Target, a four helix bundle protein from the Terrabacteria group: MEERGFESLEFYQDSLKLLKAAYRLANTLPIYERYNLSDQLRRCACSMVLNIAEGYERYHYLDRLRFMYIARGSLGETASAFIIAESVGYCTKEQLNWVIEIKEQIEKNLNGYCRFIRSQKQGRDEYGNKYIDD

Starting design, a 64-residue minibinder: MRRLTPAERRKFSEVVALIDELARTGDLSVFDRVAATPEYKGASDDEKQAIVGDLKDAYAERTR

Structure prediction before any mutation:
């Protein structure tokens, strides 16, 4: 599984599902949300997916953690956009519940992957100690 | 919203080819392939924001 690249990461695949949901919702919003909530949904979801992929692709474990933490922030922003959407009637409570479940699943597995990265410390002793203050 | 300029599109030609593929196919594997490019890995935070903007727009065209 790990040797197949980041496609093997369950939380990466789940983040693609969340991205699709964000676009579906964004496409249904009134025109006056186009540069507001619609843009936020799309941008945060794209950033989440790209930062997971980048955290996987980086070599040094501190670089990998940095991008995984950025992805975690974008995941939270995406979920927050759905919370806002539900609060003003743009999506149903059932849709929000699904989003919260998948957000929690992504976060759990992403945090587990971060613990793995910390335990391996790939590259720690290379290029001196420029990351010693993590 | 920040988008790639014509000069930046020439600078990031590999990424632009992938963005165009996303627009044509809707293939979300483009996201992981962009992240793997040396061009994207070496981009500044501002340039990455522009690339994200172009990727976001390319997929939005597929979902209209």
């Amino acid at each position: 599984m790990e040797e197949r690249g980041f496609e093997s990461l369950e939380f990466y695949q789940d983040s693609l599902k969340l991205l699709k949901a964000a676009y579906r919702l964004a496409n249904t919003l009134p025109i006056y949300e186009r540069y507001n909530l619609s843009d936020q949904l799309r941008r945060c979801a794209c950033s989440m997916v790209l930062n997971i992929a980048e955290g996987y692709e980086r070599y040094h474990y501190l670089d990998r953690l940095r991008f995984m933490y950025i992805a975690r922030g974008s995941l939270g922003e995406t979920a927050s956009a759905f919370i806002i959407a539900e609060s003003v009637g743009y999506c149903t409570k059932e849709q929000l519940n699904w989003v919260i479940e998948i957000k929690e699943q992504i976060e759990k597995n992403l945090n587990g992957y971060c613990r793995f990265i910390r335990s391996q410390k790939q590259g720690r002793d290379e290029y001196g100690n420029k990351y010693i203050d993590d | 919203m920040r988008r790639l300029t014509p000069a930046e599109r020439r600078k990031f030609s590999e990424v632009v080819a992938l963005i165009d593929e996303l627009a044509r196919t809707g293939d979300l594997s483009v996201f992981d392939r962009v992240a793997a490019t040396p061009e994207y890995k070496g981009a500044s935070d501002d340039e990455k924001q522009a690339i994200v903007g172009d990727l976001k727009d390319a997929y939005a065209e597929r979902t209209r």

The site is almost entirely helical. Target Leu16, Leu19, Tyr23, Cys46, Val49, Leu50 and Ala53 form a largely nonpolar surface, flanked by Asp39, Arg42 and Arg43 on one side and Glu54, Glu57 and Arg58 on the other. The binder meets it mainly through helices 3, 4 and 5. All structures and binding outcomes described here are computed, not measured. Each design carries one substitution relative to the parent, meaning the best design up to that point.

With V52L, the binder likely ranks far below the parent. Val52, in binder helix 5, only grazes target Cys46, Ser47 and Leu50. Leucine offers more nonpolar reach, but in this background the complex cannot be modelled reliably, and the contacts do not show why.

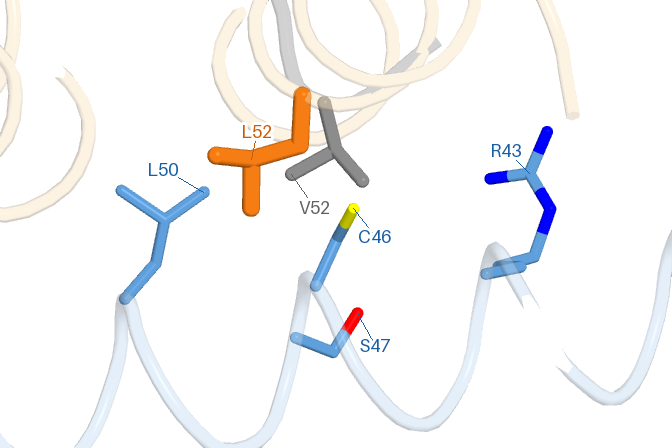
V52L overlaid on the parent's pose, with the old side chain in gray, the new one in orange, and target Arg43, Cys46, Ser47 and Leu50 in blue. Throughout, dashed lines are the polar contacts of just the one model drawn; the text goes by what most predictions agree on, which may be fewer bonds.

Versus the parent, the K56R variant is probably a much weaker binder. Lys56 in binder helix 5 forms a salt bridge with target Asp39 and a backbone hydrogen bond with Tyr23, and lies against Arg42, Arg43 and Cys46. Arginine keeps the charge yet yields no dependable placement, perhaps because its broad guanidinium group fits poorly beside the target's arginines.

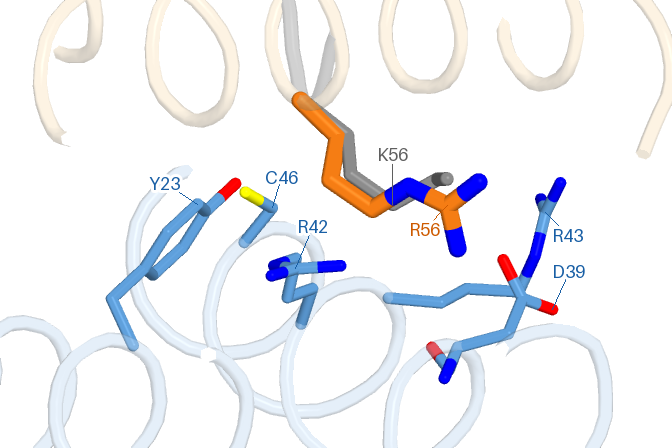
K56R overlaid on the parent's pose, with target Tyr23, Asp39, Arg42, Arg43 and Cys46.

R33M, in binder helix 3, is predicted to strongly disfavor binding. Arg33 has no persistent target contact, so the contacts do not explain why the variant's binding mode becomes uncertain. An effect on the binder's own fold is possible.

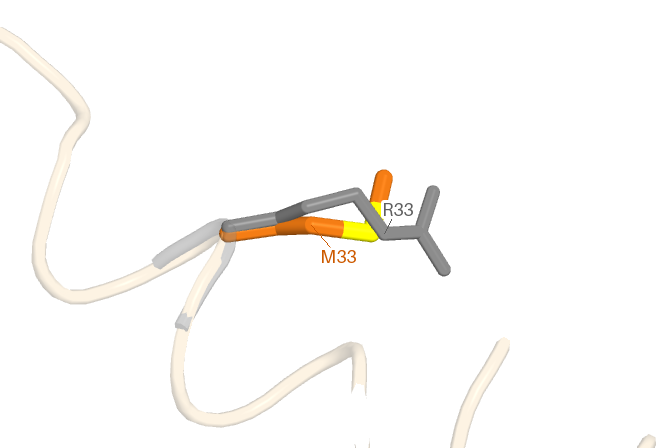
R33M overlaid on the parent's pose, with no target residue near enough to draw.

With K56I, the binder likely falls far below the parent. No credible complex emerges. Isoleucine is uncharged and branches near the backbone, so it cannot form lysine's salt bridge with target Asp39 and may fit less well along Arg42 and Arg43.

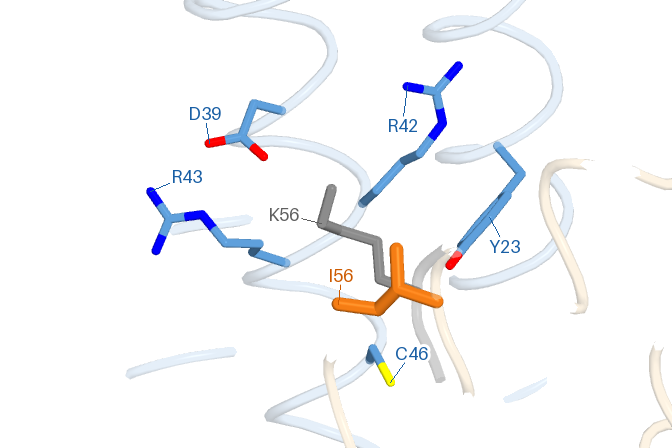
K56I with target Tyr23, Asp39, Arg42, Arg43 and Cys46.

Compared with the parent, the D32S variant is probably a much stronger binder. Position 32, in binder helix 3, keeps its backbone hydrogen bond with target Tyr12, while binder Val34 gains contact with target Leu50. A small neutral side chain may let the helix settle more closely, and may ease repulsion from target Glu7. This design becomes the parent.

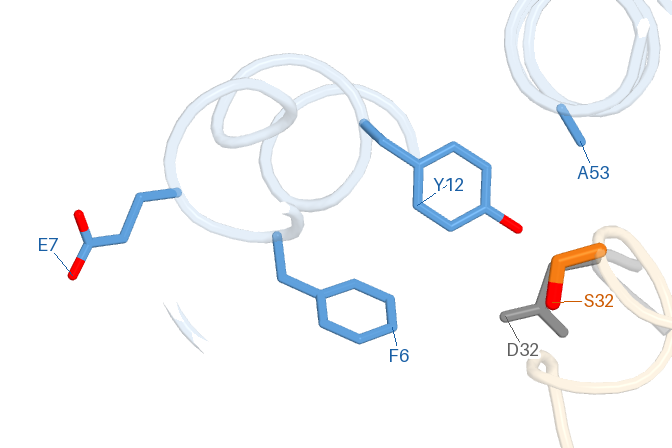
D32S with target Phe6, Glu7, Tyr12 and Ala53.

Y59V, in binder helix 5, is expected to strongly disfavor binding. The ring of Tyr59 rests against target Leu19 and Tyr23, whereas the valine variant has no well-defined placement. Valine is probably too short to cover that surface.

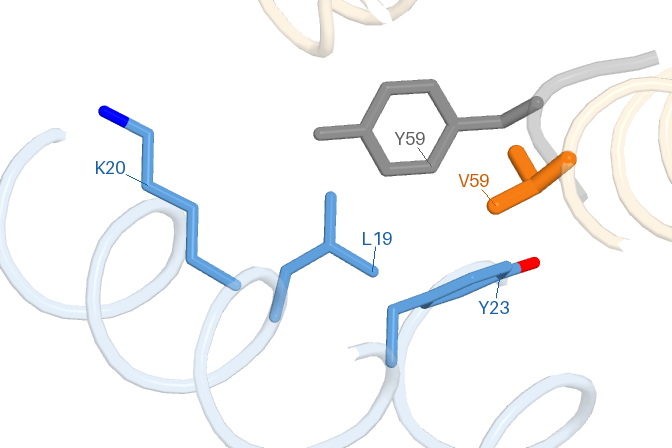
Y59V with target Leu19, Lys20 and Tyr23.

With Y59A, the binder likely ranks far below the parent. Only a methyl group remains where the ring meets target Leu19 and Tyr23, and the modelled complex is unreliable. Alanine suits helices well, which points to lost packing as the cause.

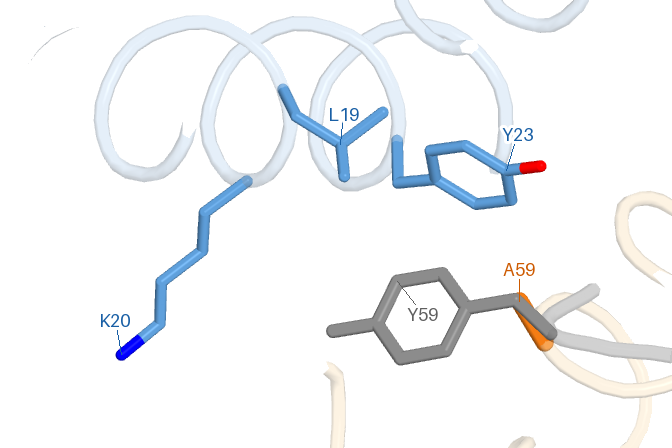
Y59A with target Leu19, Lys20 and Tyr23.

Versus the parent, the A60D variant is probably a far weaker binder. Ala60 in binder helix 5 lightly brushes target Tyr23 and Arg42. Aspartate could in principle pair with that arginine, but no trustworthy arrangement appears. The space may be too tight for a carboxylate and its surrounding water.

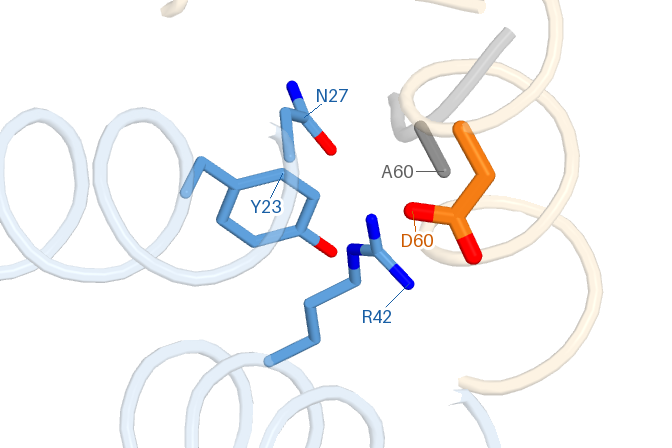
A60D with target Tyr23, Asn27 and Arg42.

K56Y, within the binding region, is predicted to strongly disfavor binding. A rigid, neutral ring replaces the lysine that pairs with target Asp39 and runs along Arg42 and Arg43, and the binder's position becomes uncertain. Together with the arginine and isoleucine designs, this suggests a need for both positive charge and a slender, flexible chain.

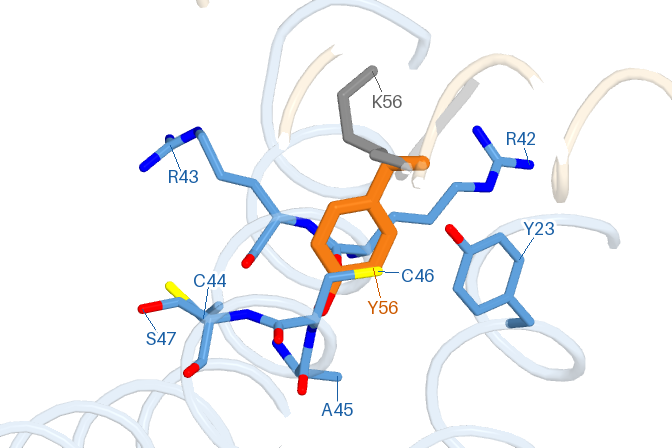
K56Y overlaid on the parent's pose, with target residues including Tyr23, Arg42, Arg43 and Cys46.

With F31Y, the binder likely drops far below the parent. Phe31 in binder helix 3 sits among target Leu19, Cys46, Val49 and Leu50. Tyrosine keeps these neighbors and adds packing and a hydrogen bond with target Tyr23, but the binder shifts. Its Leu28 trades target Leu16 for Tyr23, its Ala35 reaches target Phe6, its Val34 leaves target Leu50, and its Ser32 bonds differently to target Tyr12. Accommodating a hydroxyl in this nonpolar patch seems to cost more than the new contacts return.

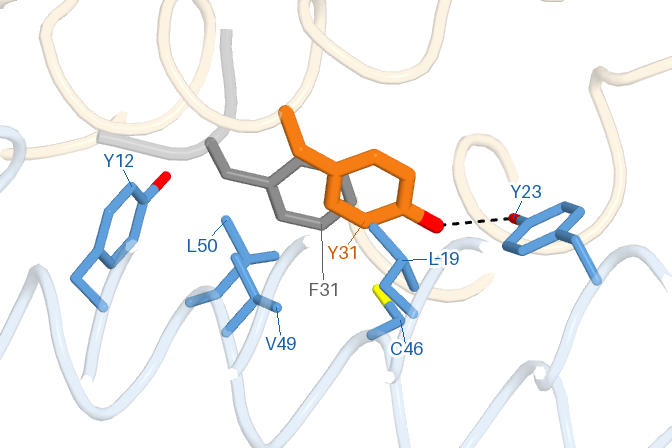
F31Y with target Tyr12, Leu19, Tyr23, Cys46, Val49 and Leu50.

Relative to the parent, the S32L variant is probably a much weaker binder. Leucine lies against target Tyr12 and Ala53, but the backbone hydrogen bond with Tyr12 disappears, as does the contact between binder Val34 and target Leu50. The added bulk may prop helix 3 away from the target.

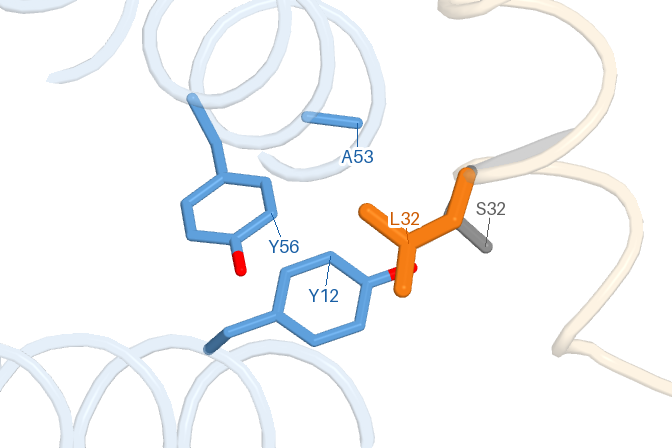
S32L with target Tyr12, Ala53 and Tyr56.

L55I, in binder helix 5, is computed to strongly disfavor binding. Leu55 presses against target Leu50, whereas isoleucine loses that contact and only skims target Tyr23. The side chains are isomers, so the position of the branch appears to matter.

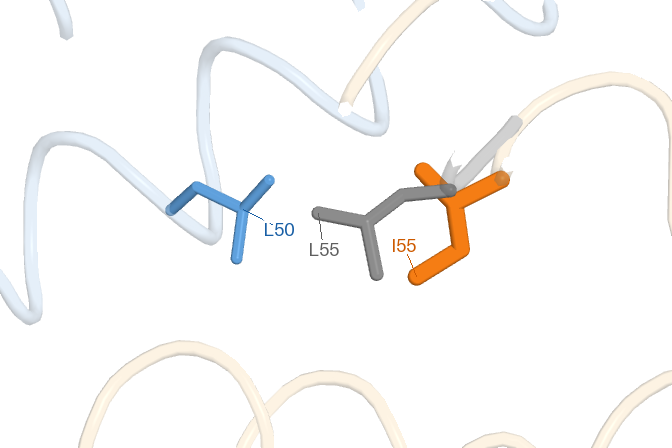
L55I with target Leu50.

With K48Q, the binder likely ranks far below the parent. Lys48 in binder helix 5 forms a salt bridge with target Glu54 while lying near the like-charged Arg58. Neutral glutamine gives no reliable binding mode, suggesting that the attraction is worth more than relief from the repulsion.

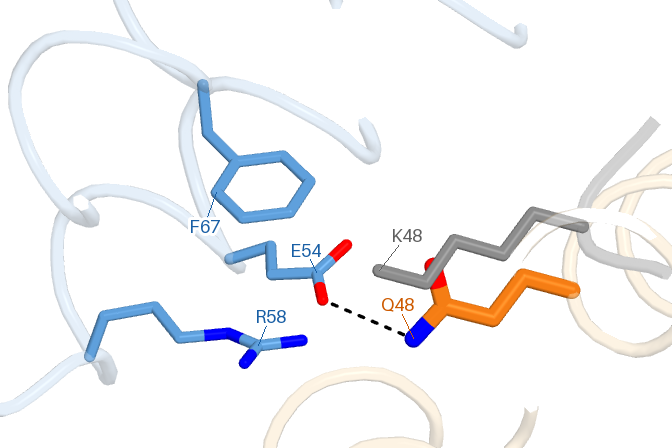
K48Q with target Glu54, Arg58 and Phe67.

Versus the parent, the V34Y variant is probably far weaker as a binder. Val34 in binder helix 3 contacts target Leu50, and the tyrosine variant cannot be placed with any certainty. A large ring may overfill the space available.

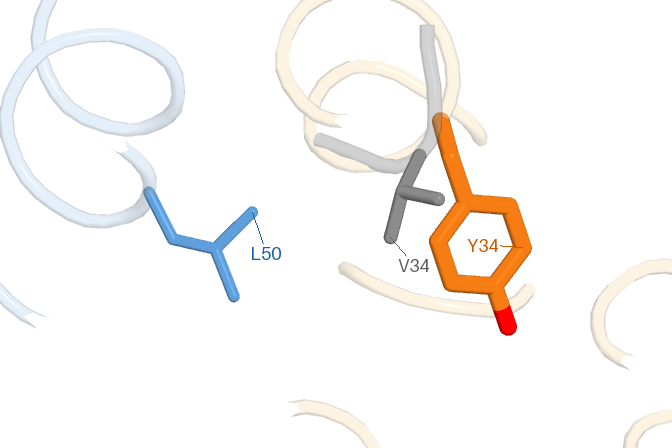
V34Y overlaid on the parent's pose, with target Leu50.

Y59I, within the binding region, is expected to strongly disfavor binding. Isoleucine offers more nonpolar surface than valine or alanine, yet it too leaves the complex poorly defined. Contact with target Leu19 and Tyr23 seems to depend on the reach and flat face of the ring.

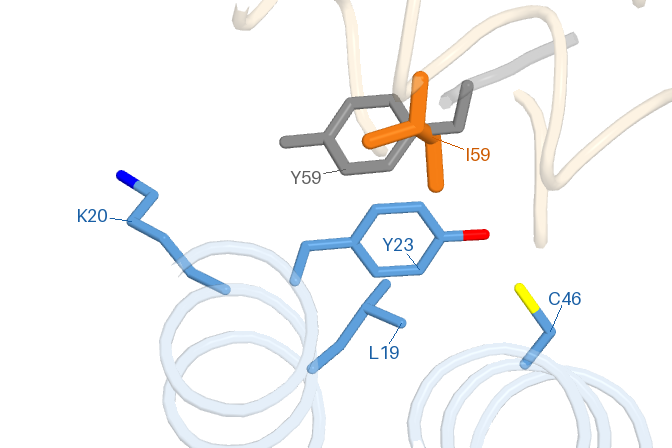
Y59I with target Leu19, Lys20, Tyr23 and Cys46.

With V52L, now made alongside Ser32, the binder likely ranks far above the parent. Val52 makes only glancing contact with target Arg43, Cys46 and Leu50, whereas leucine nestles against Cys46, Ser47 and Leu50, plausibly filling a gap. Binder Val34 loses its contact with target Leu50. The earlier V52L design differs only in having Asp32, so the predicted benefit depends on position 32, although the contacts do not establish how. The design with D32S and V52L becomes the parent.

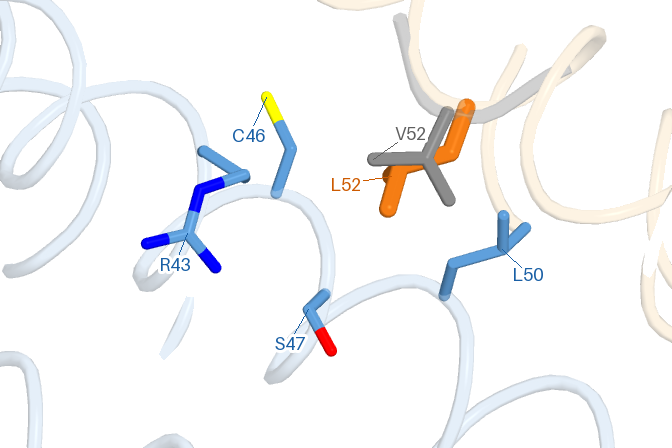
V52L with target Arg43, Cys46, Ser47 and Leu50.

Versus the parent, the R62F variant is probably the stronger binder. Neither side chain at this position in binder helix 5 contacts the target consistently. Elsewhere, target Glu54 gains a hydrogen bond from binder Tyr40 and packing from binder Lys48. The effect therefore seems indirect, and its route is unclear. R62F is carried forward.

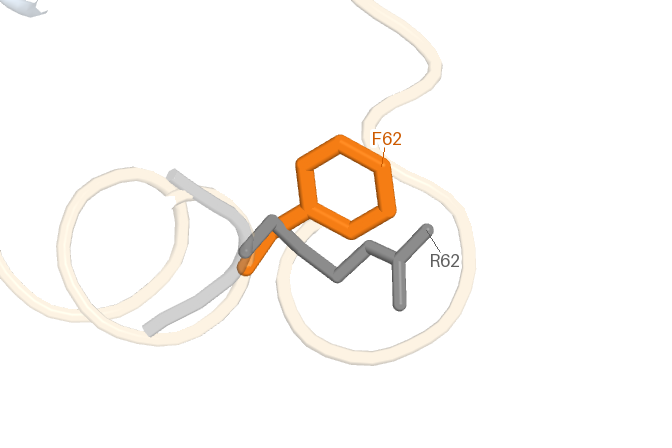
R62F, with no target residue near enough to draw.

The best design overall combines D32S, V52L and R62F. It is predicted to bind far better than the starting design, and its interface is modelled with confidence.

Final design: MRRLTPAERRKFSEVVALIDELARTGDLSVFSRVAATPEYKGASDDEKQAILGDLKDAYAEFTR

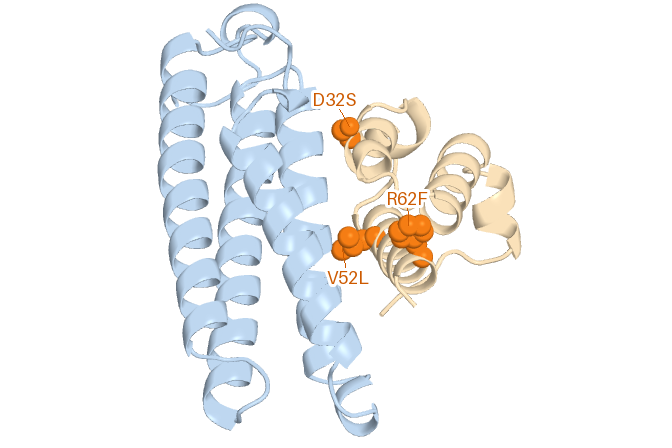
The whole final complex, with the target in pale blue, the binder in pale orange, and binder Ser32, Leu52 and Phe62 as orange spheres.

For this target, the predictions favor a closely fitted nonpolar center with complementary charges on both flanks. The center calls for binder Phe31 against target Leu19, Cys46, Val49 and Leu50, binder Leu55 against target Leu50, and the aromatic ring of binder Tyr59 against target Leu19 and Tyr23. Leucine is preferred at binder position 52 when paired with the small, polar Ser32, which in the final model touches target Phe6 and hydrogen bonds to Glu7. On the flanks, lysines at binder positions 48 and 56 pair with target Glu54 and Asp39, respectively. Binder Phe62 is favored without a steady contact of its own. Binder Leu28, Ala35, Tyr40, Lys41 and Thr63 also line the interface, but their preferences are untested.

The predictions argue against adding a hydroxyl at binder position 31, bulk at 32 or 34, or negative charge at 32 or 60. They also disfavor smaller aliphatic residues at 59, neutral replacements for Lys48 or Lys56, and methionine in place of Arg33. Even K56R and L55I are strongly disfavored, so the modelled site appears to select for side-chain shape as well as for charge and hydrophobicity.